The starting design is a 63-residue minibinder that lays two helices against a tail fiber assembly protein from Enterobacterales, touching it mostly on loops.

Target sequence: MRNDKNFTIYVPDEKPYGEVMYLMSEAGEDWYQLQDNYQERTVKLEYEPDGTIIRHSTDVSRLVPVGRSIAEVTSLPDGFEHGEWVFDGQSVRKKVKSHAQHMTDAEAKKQFLTAKATTAIAPLQDALDLDMATKAEKAALLAWKKYRVLLNRVDCTMAPDIDWPAPPK

Starting binder sequence: RLEELKRIAKEKDKEMLKAYKEFQERKARGEVTAQQNAAFLAYLREGMETLAAIQKEIKRLEQ

A model of the two together, with the target as the first chain:
């Protein structure tokens, strides 16, 4: 199973593969020549210097590892998603997020949910303000407002251990 | 036409290499943010994909 790391641009003496940009691995091997060394039925991973997998293919020629690395594995784990999994030099593992990354993710979720609550509240509030709200609309308005209050109280520094309030209905 | 594709590929390759050299000089001077570096790698990928597509068409026409 191959792991060809840290491809950079170089200009070869001769261009056997035509007028393309040439890449050399940190081990000094040409990218286009290396492609013949990959097995047909394996999964090829394109990954960043920190191990984050950003692309994969069974056809190695579909990958463009400029500033990145290529690894070969037999299969991908169930639930694989680009950007959420890393190659650690041997295996594909789910990314272990830093506390700062967890906080950033939590802030994005809080903002998204708060925006959705605000959107749901606006027409209900208009109906109430105009004395046109039905009994059901008044109940929904109260539930959405309570939800938004609870969202505002979420402390994202506690990520990933956050007890998110449940949305209405 | 085959000759036009060969000219385009050579010109694009030269353009990409010039851009790479200029970017590396800026990077050596500490004038490149992480965001700018990521954007430049995306530019390189797009250009390399273009060149690869042109070379595939050249090879097809030479058959």
């Amino acid at each position: 199973m191959r792991n060809d790391k840290n491809f950079t641009i170089y200009v070869p003496d001769e261009k056997p593969y035509g007028e393309v940009m040439y890449l050399m691995s940190e081990a000094g091997e040409d990218w286009y020549q290396l492609q013949d060394n990959y097995q047909e039925r394996t999964v090829k991973l394109e990954y960043e210097p920190d191990g984050t997998i950003i692309r994969h293919s069974t056809d190695v020629s579909r990958l463009v590892p400029v500033g990145r690395s290529i690894a070969e594995v037999t299969s991908l784990p169930d639930g694989f998603e680009h950007g959420e999994w890393v190659f650690d030099g041997q295996s594909v593992r789910k990314k272990v997020k830093s506390h700062a990354q967890h906080m950033t993710d939590a802030e994005a979720k809080k903002q998204f949910l708060t925006a959705k609550a605000t959107t749901a509240i606006a027409p209900l509030q208009d109906a109430l303000d105009l004395d046109m709200a039905t009994k059901a609309e008044k109940a929904a308005l109260l539930a959405w407002k309570k939800y938004r209050v609870l969202l505002n109280r979420v402390d994202c520094t506690m990520a990933p251990d956050i007890d998110w309030p449940a949305p209405p209905k | 036409r085959l000759e036009e594709l060969k000219r385009i590929a050579k010109e694009k390759d030269k353009e990409m290499l010039k851009a790479y050299k200029e970017f590396q000089e800026r990077k050596a001077r500490g004038e490149v943010t992480a965001q700018q570096n990521a954007a430049f790698l995306a530019y390189l990928r797009e250009g390399m994909e273009t060149l690869a597509a042109i070379q595939k068409e050249i090879k097809r026409l030479e058959q």

All structures and binding effects described here are computed predictions, and none is an experimental result.

From binder helix 1, Lys10 rests on target Glu19, Asp13 forms a salt bridge with target Lys15, and Met16, Leu17 and Tyr20 together cover target Met21, Val11 and Ile9. From helix 2, Leu41, Leu44 and Met48 meet a nonpolar surface formed by target Ile9, Met21, Leu23, Val64 and Val66, while Arg45 pairs with target Glu46. Farther along, binder Leu51 touches target Val20, and binder Gln55 lies along the same loop, hydrogen bonding to the backbone of target Glu19. Each mutant is built on and compared with the best design so far, called the parent.

Glu22→Ala ranks about the same as the starting design. Neither side chain at this helix 1 position keeps a contact with the target, so removing the charge leaves the interface with little to gain or lose. The starting design remains the parent.

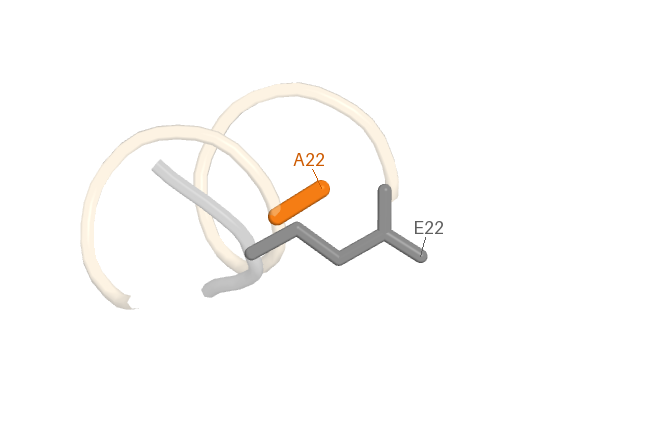
Glu22→Ala, with the old side chain gray and the new one orange; target residues, blue in close-ups, are too distant to be drawn here. The close-ups each come from a single predicted structure, whose polar contacts are dashed; the description keeps to bonds found in a majority of the models.

Gln36→Glu + Glu49→Leu is expected to be a stronger binder. Position 36 has no lasting target contact in either form. Binder Glu49 only grazes target Arg55 and Val64, whereas Leu49 settles against Val64, and elsewhere binder Asp13 comes to rest on target Glu19 and Val20. Matching leucine to a nonpolar valine is the likelier source of the gain, although the substitutions are not tested separately. Both are carried forward.

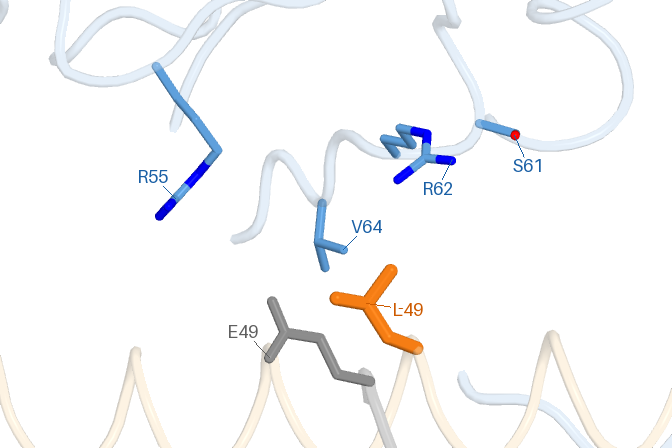
Glu49→Leu, with target Arg55, Ser61, Arg62 and Val64.

With Gln55→Arg, predicted affinity decreases sharply. The glutamine fits along target Gly18, Glu19 and Val20 and hydrogen bonds to the Glu19 backbone. Arginine bonds to the backbone of target Tyr17 instead and keeps only the packing against Val20. The longer side chain seems to overshoot a site that glutamine fits closely.

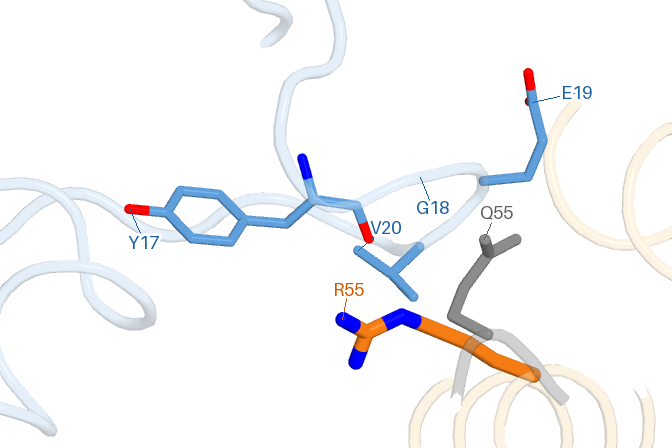
Gln55→Arg, with target Tyr17, Gly18, Glu19 and Val20.

Lys10→Glu + Leu49→Val ranks far lower than the parent. Binder Glu10 gives up the contact with target Glu19, as might be expected of two negative charges. Val49, a carbon shorter than leucine, scarcely reaches target Val64. Each helix thus loses a contact, and either loss or both could account for the drop.

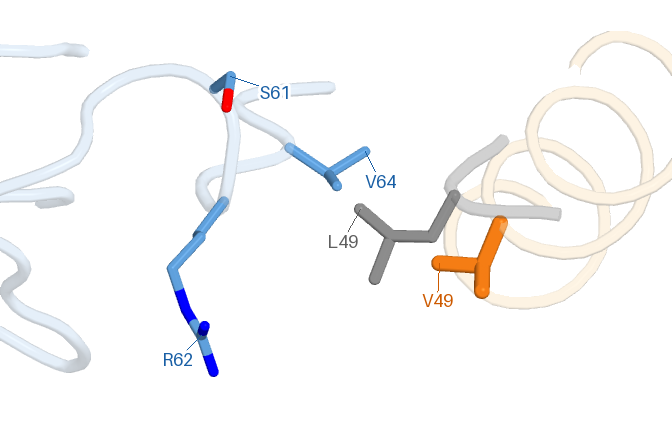
Leu49→Val, with target Ser61, Arg62 and Val64.

Leu44→Pro + Gln55→Glu is expected to be a much weaker binder. The mutant cannot be placed reliably on the target, so its contacts are unknown. In the parent, Leu44 touches target Met21 and Val66, and proline, lacking a backbone NH, probably disturbs the helix there. Glu55 would also bring a negative charge near target Glu19.

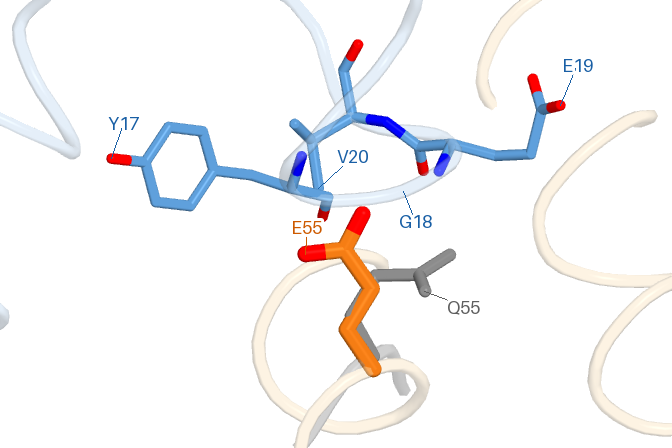
Gln55→Glu, laid onto the parent's pose, with target Tyr17, Gly18, Glu19 and Val20.

For Met48→Tyr + Gln55→Phe, predicted affinity decreases greatly, and no dependable binding pose emerges. The parent's flexible Met48 fits among target Met21, Leu23 and Val64, where a rigid ring may be hard to accommodate. Phenylalanine at binder position 55 also has no side-chain group to make glutamine's hydrogen bond.

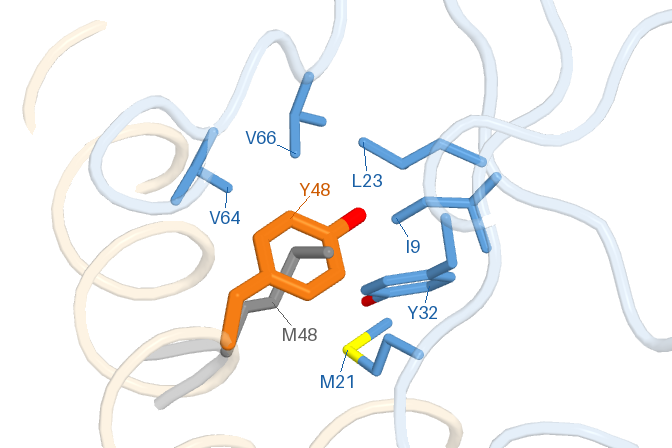
Met48→Tyr, laid onto the parent's pose, with target Ile9, Met21, Leu23, Tyr32, Val64 and Val66.

Tyr20→Ser + Ala52→Asp ranks far lower, again without a trustworthy pose. Serine may be too short to replace binder Tyr20 against target Ile9. Binder Ala52 lies just within reach of target Val20, so aspartate could put a charge beside a nonpolar group. Both explanations are inferred from the parent's structure.

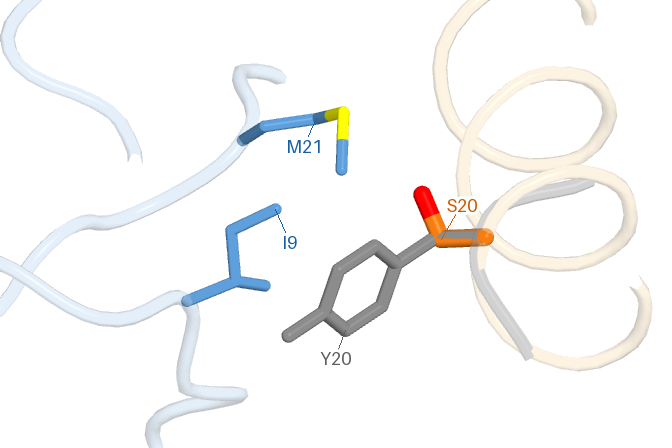
Tyr20→Ser, laid onto the parent's pose, with target Ile9 and Met21.

Asp13→Leu + Gln55→His leaves predicted affinity essentially unchanged. Leu13 loses the salt bridge to target Lys15, but it removes a negative charge near target Glu19 and extends the packing to target Met21. His55 shifts toward target Tyr17 and Gly18, trading the backbone hydrogen bond at Glu19 for one at Tyr17. A gain at one position may be cancelling a loss at the other. Neither substitution is kept.

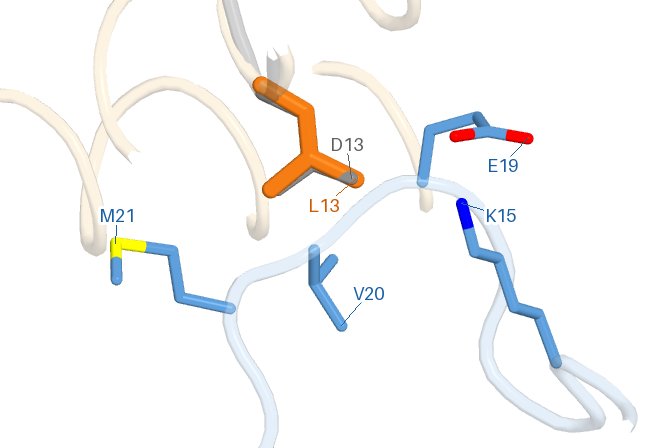
Asp13→Leu, with target Lys15, Glu19, Val20 and Met21.

Lys10→His + Met16→Phe is expected to be a weaker binder. Histidine, shorter than lysine and mostly uncharged, only brushes target Glu19. Binder Phe16 still lies against target Met21, as the methionine does. The clearer contact loss is at position 10, but a poorer fit of the phenyl ring cannot be excluded.

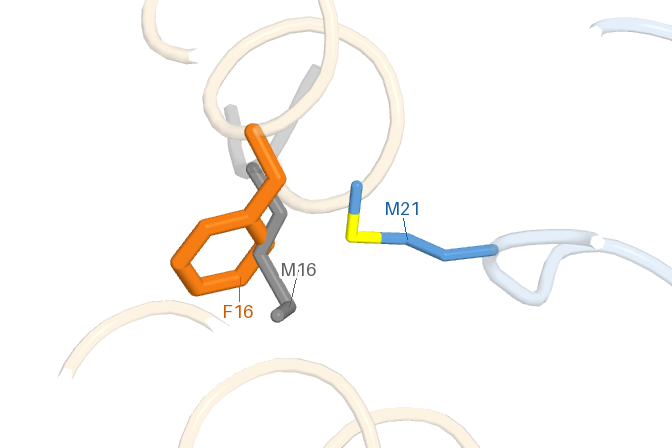
Met16→Phe, with target Met21.

Leu51→Asn ranks lower. The leucine's packing against target Val20 gives way to a hydrogen bond with the backbone of target Glu19, while binder Gln55 loses its own bond to that backbone. Binder Asp13 gains one to the backbone of target Met21, apparently without making up the difference. A new polar contact can be a poor bargain when it costs nonpolar packing and displaces an existing bond.

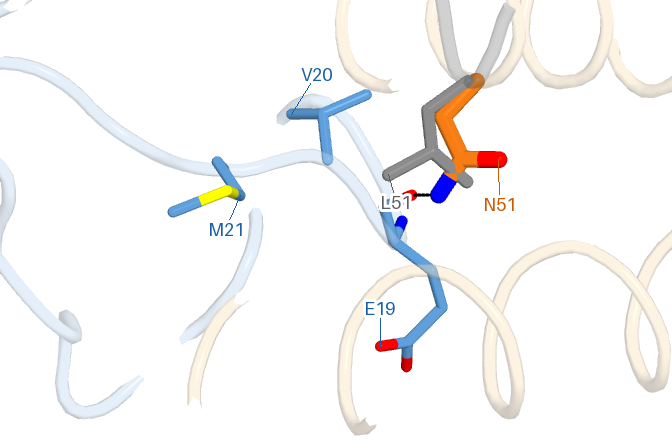
Leu51→Asn, with target Glu19, Val20 and Met21.

With Asp13→Val, predicted affinity increases. The aspartate has mixed surroundings: it pairs with target Lys15, but also sits against negatively charged target Glu19 and nonpolar Val20. Valine keeps the packing on those last two residues and carries no charge. Relief from repulsion, and from the cost of stripping water off a carboxylate, plausibly outweighs the lost salt bridge. This mutant becomes the parent.

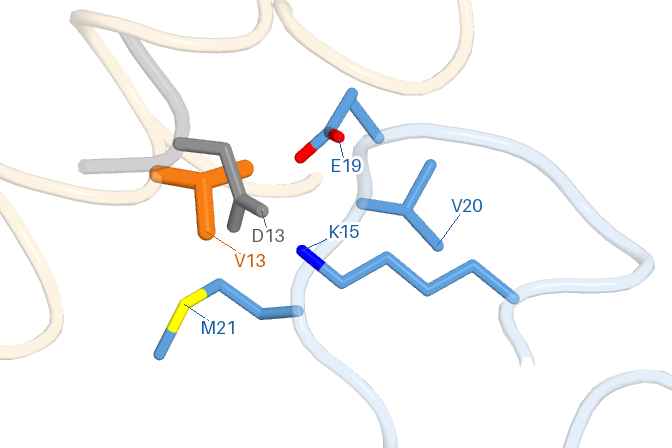
Asp13→Val, with target Lys15, Glu19, Val20 and Met21.

Tyr20→Trp + Leu51→Tyr is expected to be a far weaker binder. Locally, both rings add contacts: Trp20 reaches target Val11 as well as Ile9, and Tyr51 stays on target Val20 while bonding to the Glu19 backbone. However, binder Lys10 leaves target Glu19, and binder Leu17 leaves target Val11. The larger side chains may be crowding out their neighbours, though the contacts hardly explain so large a drop.

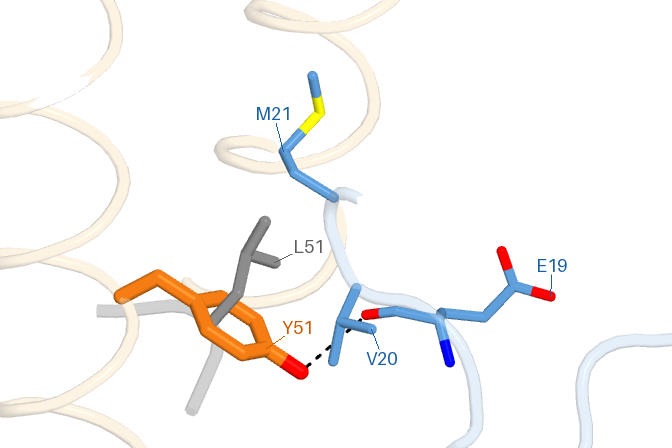
Leu51→Tyr, with target Glu19, Val20 and Met21.

Val13→Asn + Leu17→Thr ranks lower than the parent. Asn13 retains the packing and adds hydrogen bonds to target Glu19 and the Val20 backbone. Thr17, however, loses target Val11 and hardly reaches target Met21, and binder Leu44 comes away from target Ile9 and Val66. The added hydrogen bonds appear insufficient to offset the thinner nonpolar coverage.

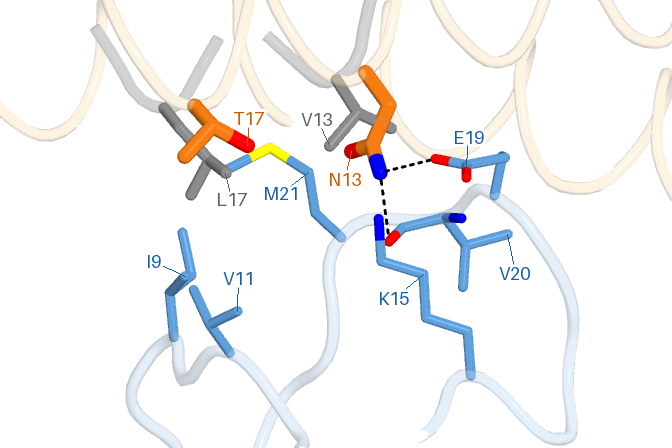
Val13→Asn + Leu17→Thr, with target Ile9, Val11, Lys15, Glu19, Val20 and Met21.

Tyr20→Asn + Ala52→Ile ranks higher. Asn20 preserves the contact with target Ile9 despite its smaller size. Ala52 has no steady contact in this parent, whereas Ile52 lightly touches target Val20, Tyr32 and Val64, and binder Leu41 picks up target Gly67. Isoleucine may help by filling spare room beside nonpolar groups, although its contacts are faint. Both substitutions pass into the new parent.

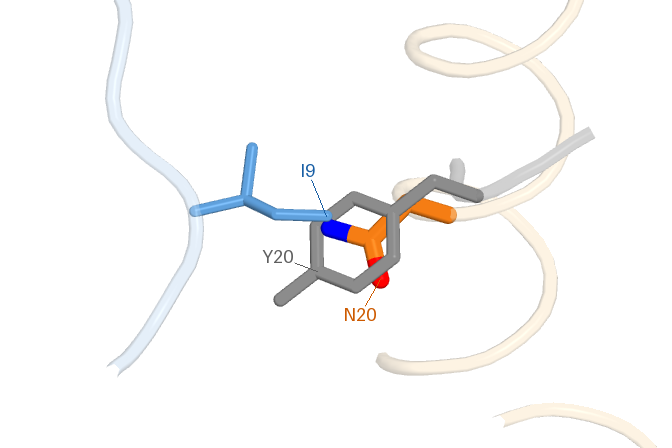
Tyr20→Asn, with target Ile9.

Asn20→Tyr makes no appreciable difference to predicted affinity. Either side chain rests on target Ile9, and with tyrosine restored, binder Ile52 sits more firmly against target Tyr32 while binder Leu41 loses target Gly67. Because this reversion keeps Ile52, it separates the previous pair and points to Ala52→Ile as the source of that gain. The parent retains Asn20.

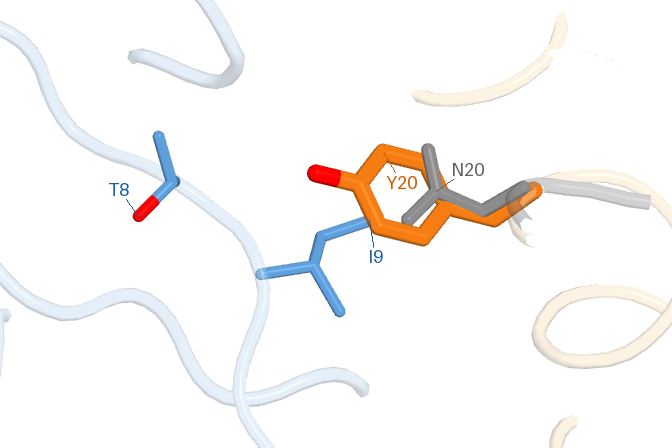
Asn20→Tyr, with target Thr8 and Ile9.

With Val13→Leu + Leu49→Ala, predicted affinity decreases steeply. Leu13 adds a contact with target Met21, but Ala49 cannot reach target Val64, and binder Leu41 loses target Val66 and Gly67. Leu13 has already appeared in a mutant that holds its rank, whereas both mutants that shorten Leu49 fall far. Position 49 is therefore the likelier cause, though it is never changed alone.

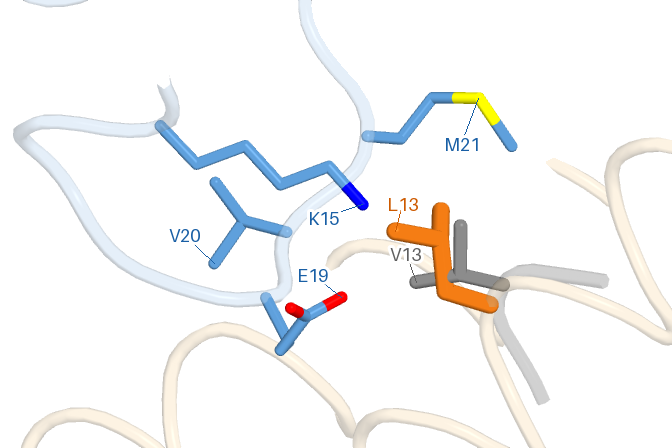
Val13→Leu, with target Lys15, Glu19, Val20 and Met21.

Leu41→Phe + Leu49→Phe is expected to be a weaker binder. Phe41 touches the same target residues as the leucine, namely Val66, Gly67 and Arg68, and Phe49 reaches target Arg62 as well as Val64. Between them, binder Arg45 leaves target Val64 and forms a salt bridge with target Glu46. These contacts give no clear reason for the decline; the flat rings may simply fit less well.

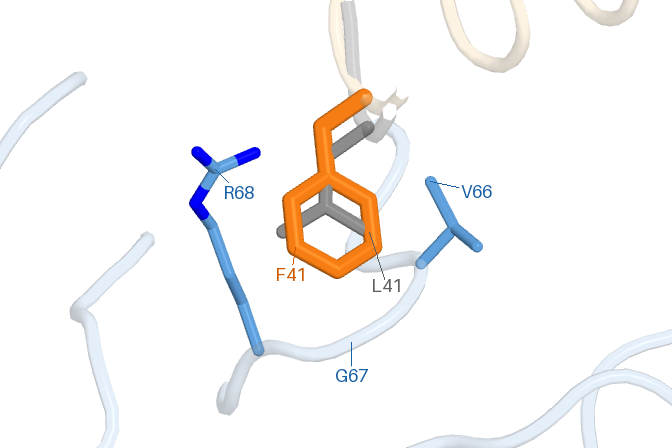
Leu41→Phe, with target Val66, Gly67 and Arg68.

Lys10→Arg ranks about level with the parent. Both side chains are long and positively charged, and both lie against target Glu19, which probably explains why they are interchangeable here. The parent keeps its lysine.

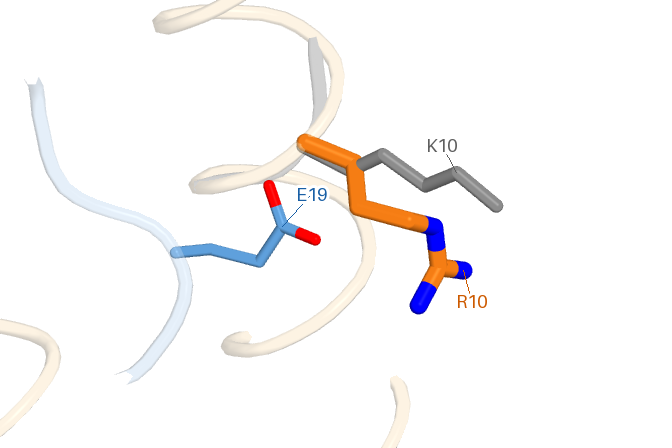
Lys10→Arg, with target Glu19.

With Arg45→Asp, predicted affinity decreases. In the parent, Arg45 leans on target Val64 and Arg55, despite sharing the latter's charge. Aspartate keeps the Val64 contact and forms salt bridges with target Arg55 and Arg68, but it also lies close to target Glu46, and binder Leu41 loses its hold on target Val66 and Gly67. The new repulsion and lost packing may together cost more than the salt bridges return. Arg45 stays.

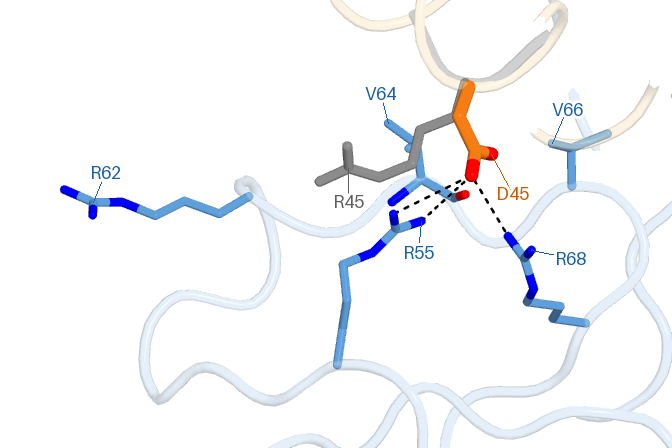
Arg45→Asp, with target Arg55, Arg62, Val64, Val66 and Arg68.

The best design overall carries Asp13→Val + Tyr20→Asn + Gln36→Glu + Glu49→Leu + Ala52→Ile. It ranks far higher than the starting design, and its interface is predicted with confidence.

Final binder sequence: RLEELKRIAKEKVKEMLKANKEFQERKARGEVTAQENAAFLAYLREGMLTLIAIQKEIKRLEQ

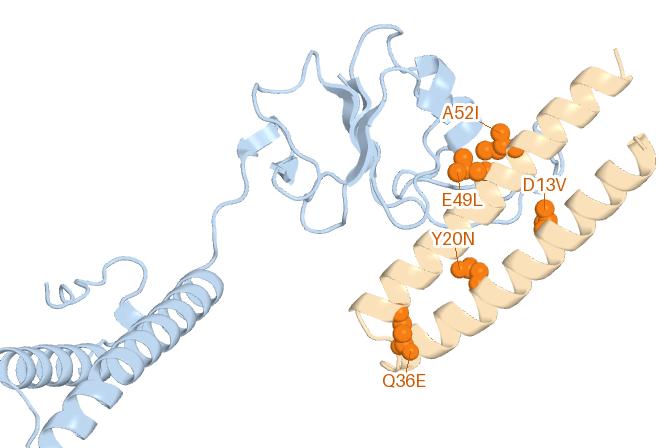
The final complex, with the target pale blue, the binder pale orange and the side chains that differ from the start as orange spheres.

Against this target, the predictions favor medium-sized nonpolar side chains covering its hydrophobic loop residues. On binder helix 1, Val13, Met16 and Leu17 cover target Val20, Met21 and Val11, and valine outranks aspartate at position 13 even at the price of a salt bridge. On helix 2, Leu41, Leu44, Met48 and Leu49 carry the surface around target Val64 and Val66, Leu51 holds target Val20, and isoleucine is preferred to alanine at position 52.

The favored polar residues have specific places. Binder position 55 suits glutamine, which reaches the backbone of target Glu19, and position 10 takes lysine or arginine beside that same target residue. Position 45 does better with arginine than aspartate. Position 20 accepts asparagine or tyrosine against target Ile9, while positions 22 and 36 make no steady contact with the target.

The predictions disfavor arginine at binder position 55 and asparagine at 51. With less certainty, because the substitutions come in pairs, they also argue against shortening Leu17 or Leu49, placing acids at 10, 52 or 55, putting proline in helix 2, and replacing interface leucines or methionines with aromatic rings. On this surface, they favor keeping well-fitted nonpolar packing over trading it for an extra hydrogen bond or salt bridge.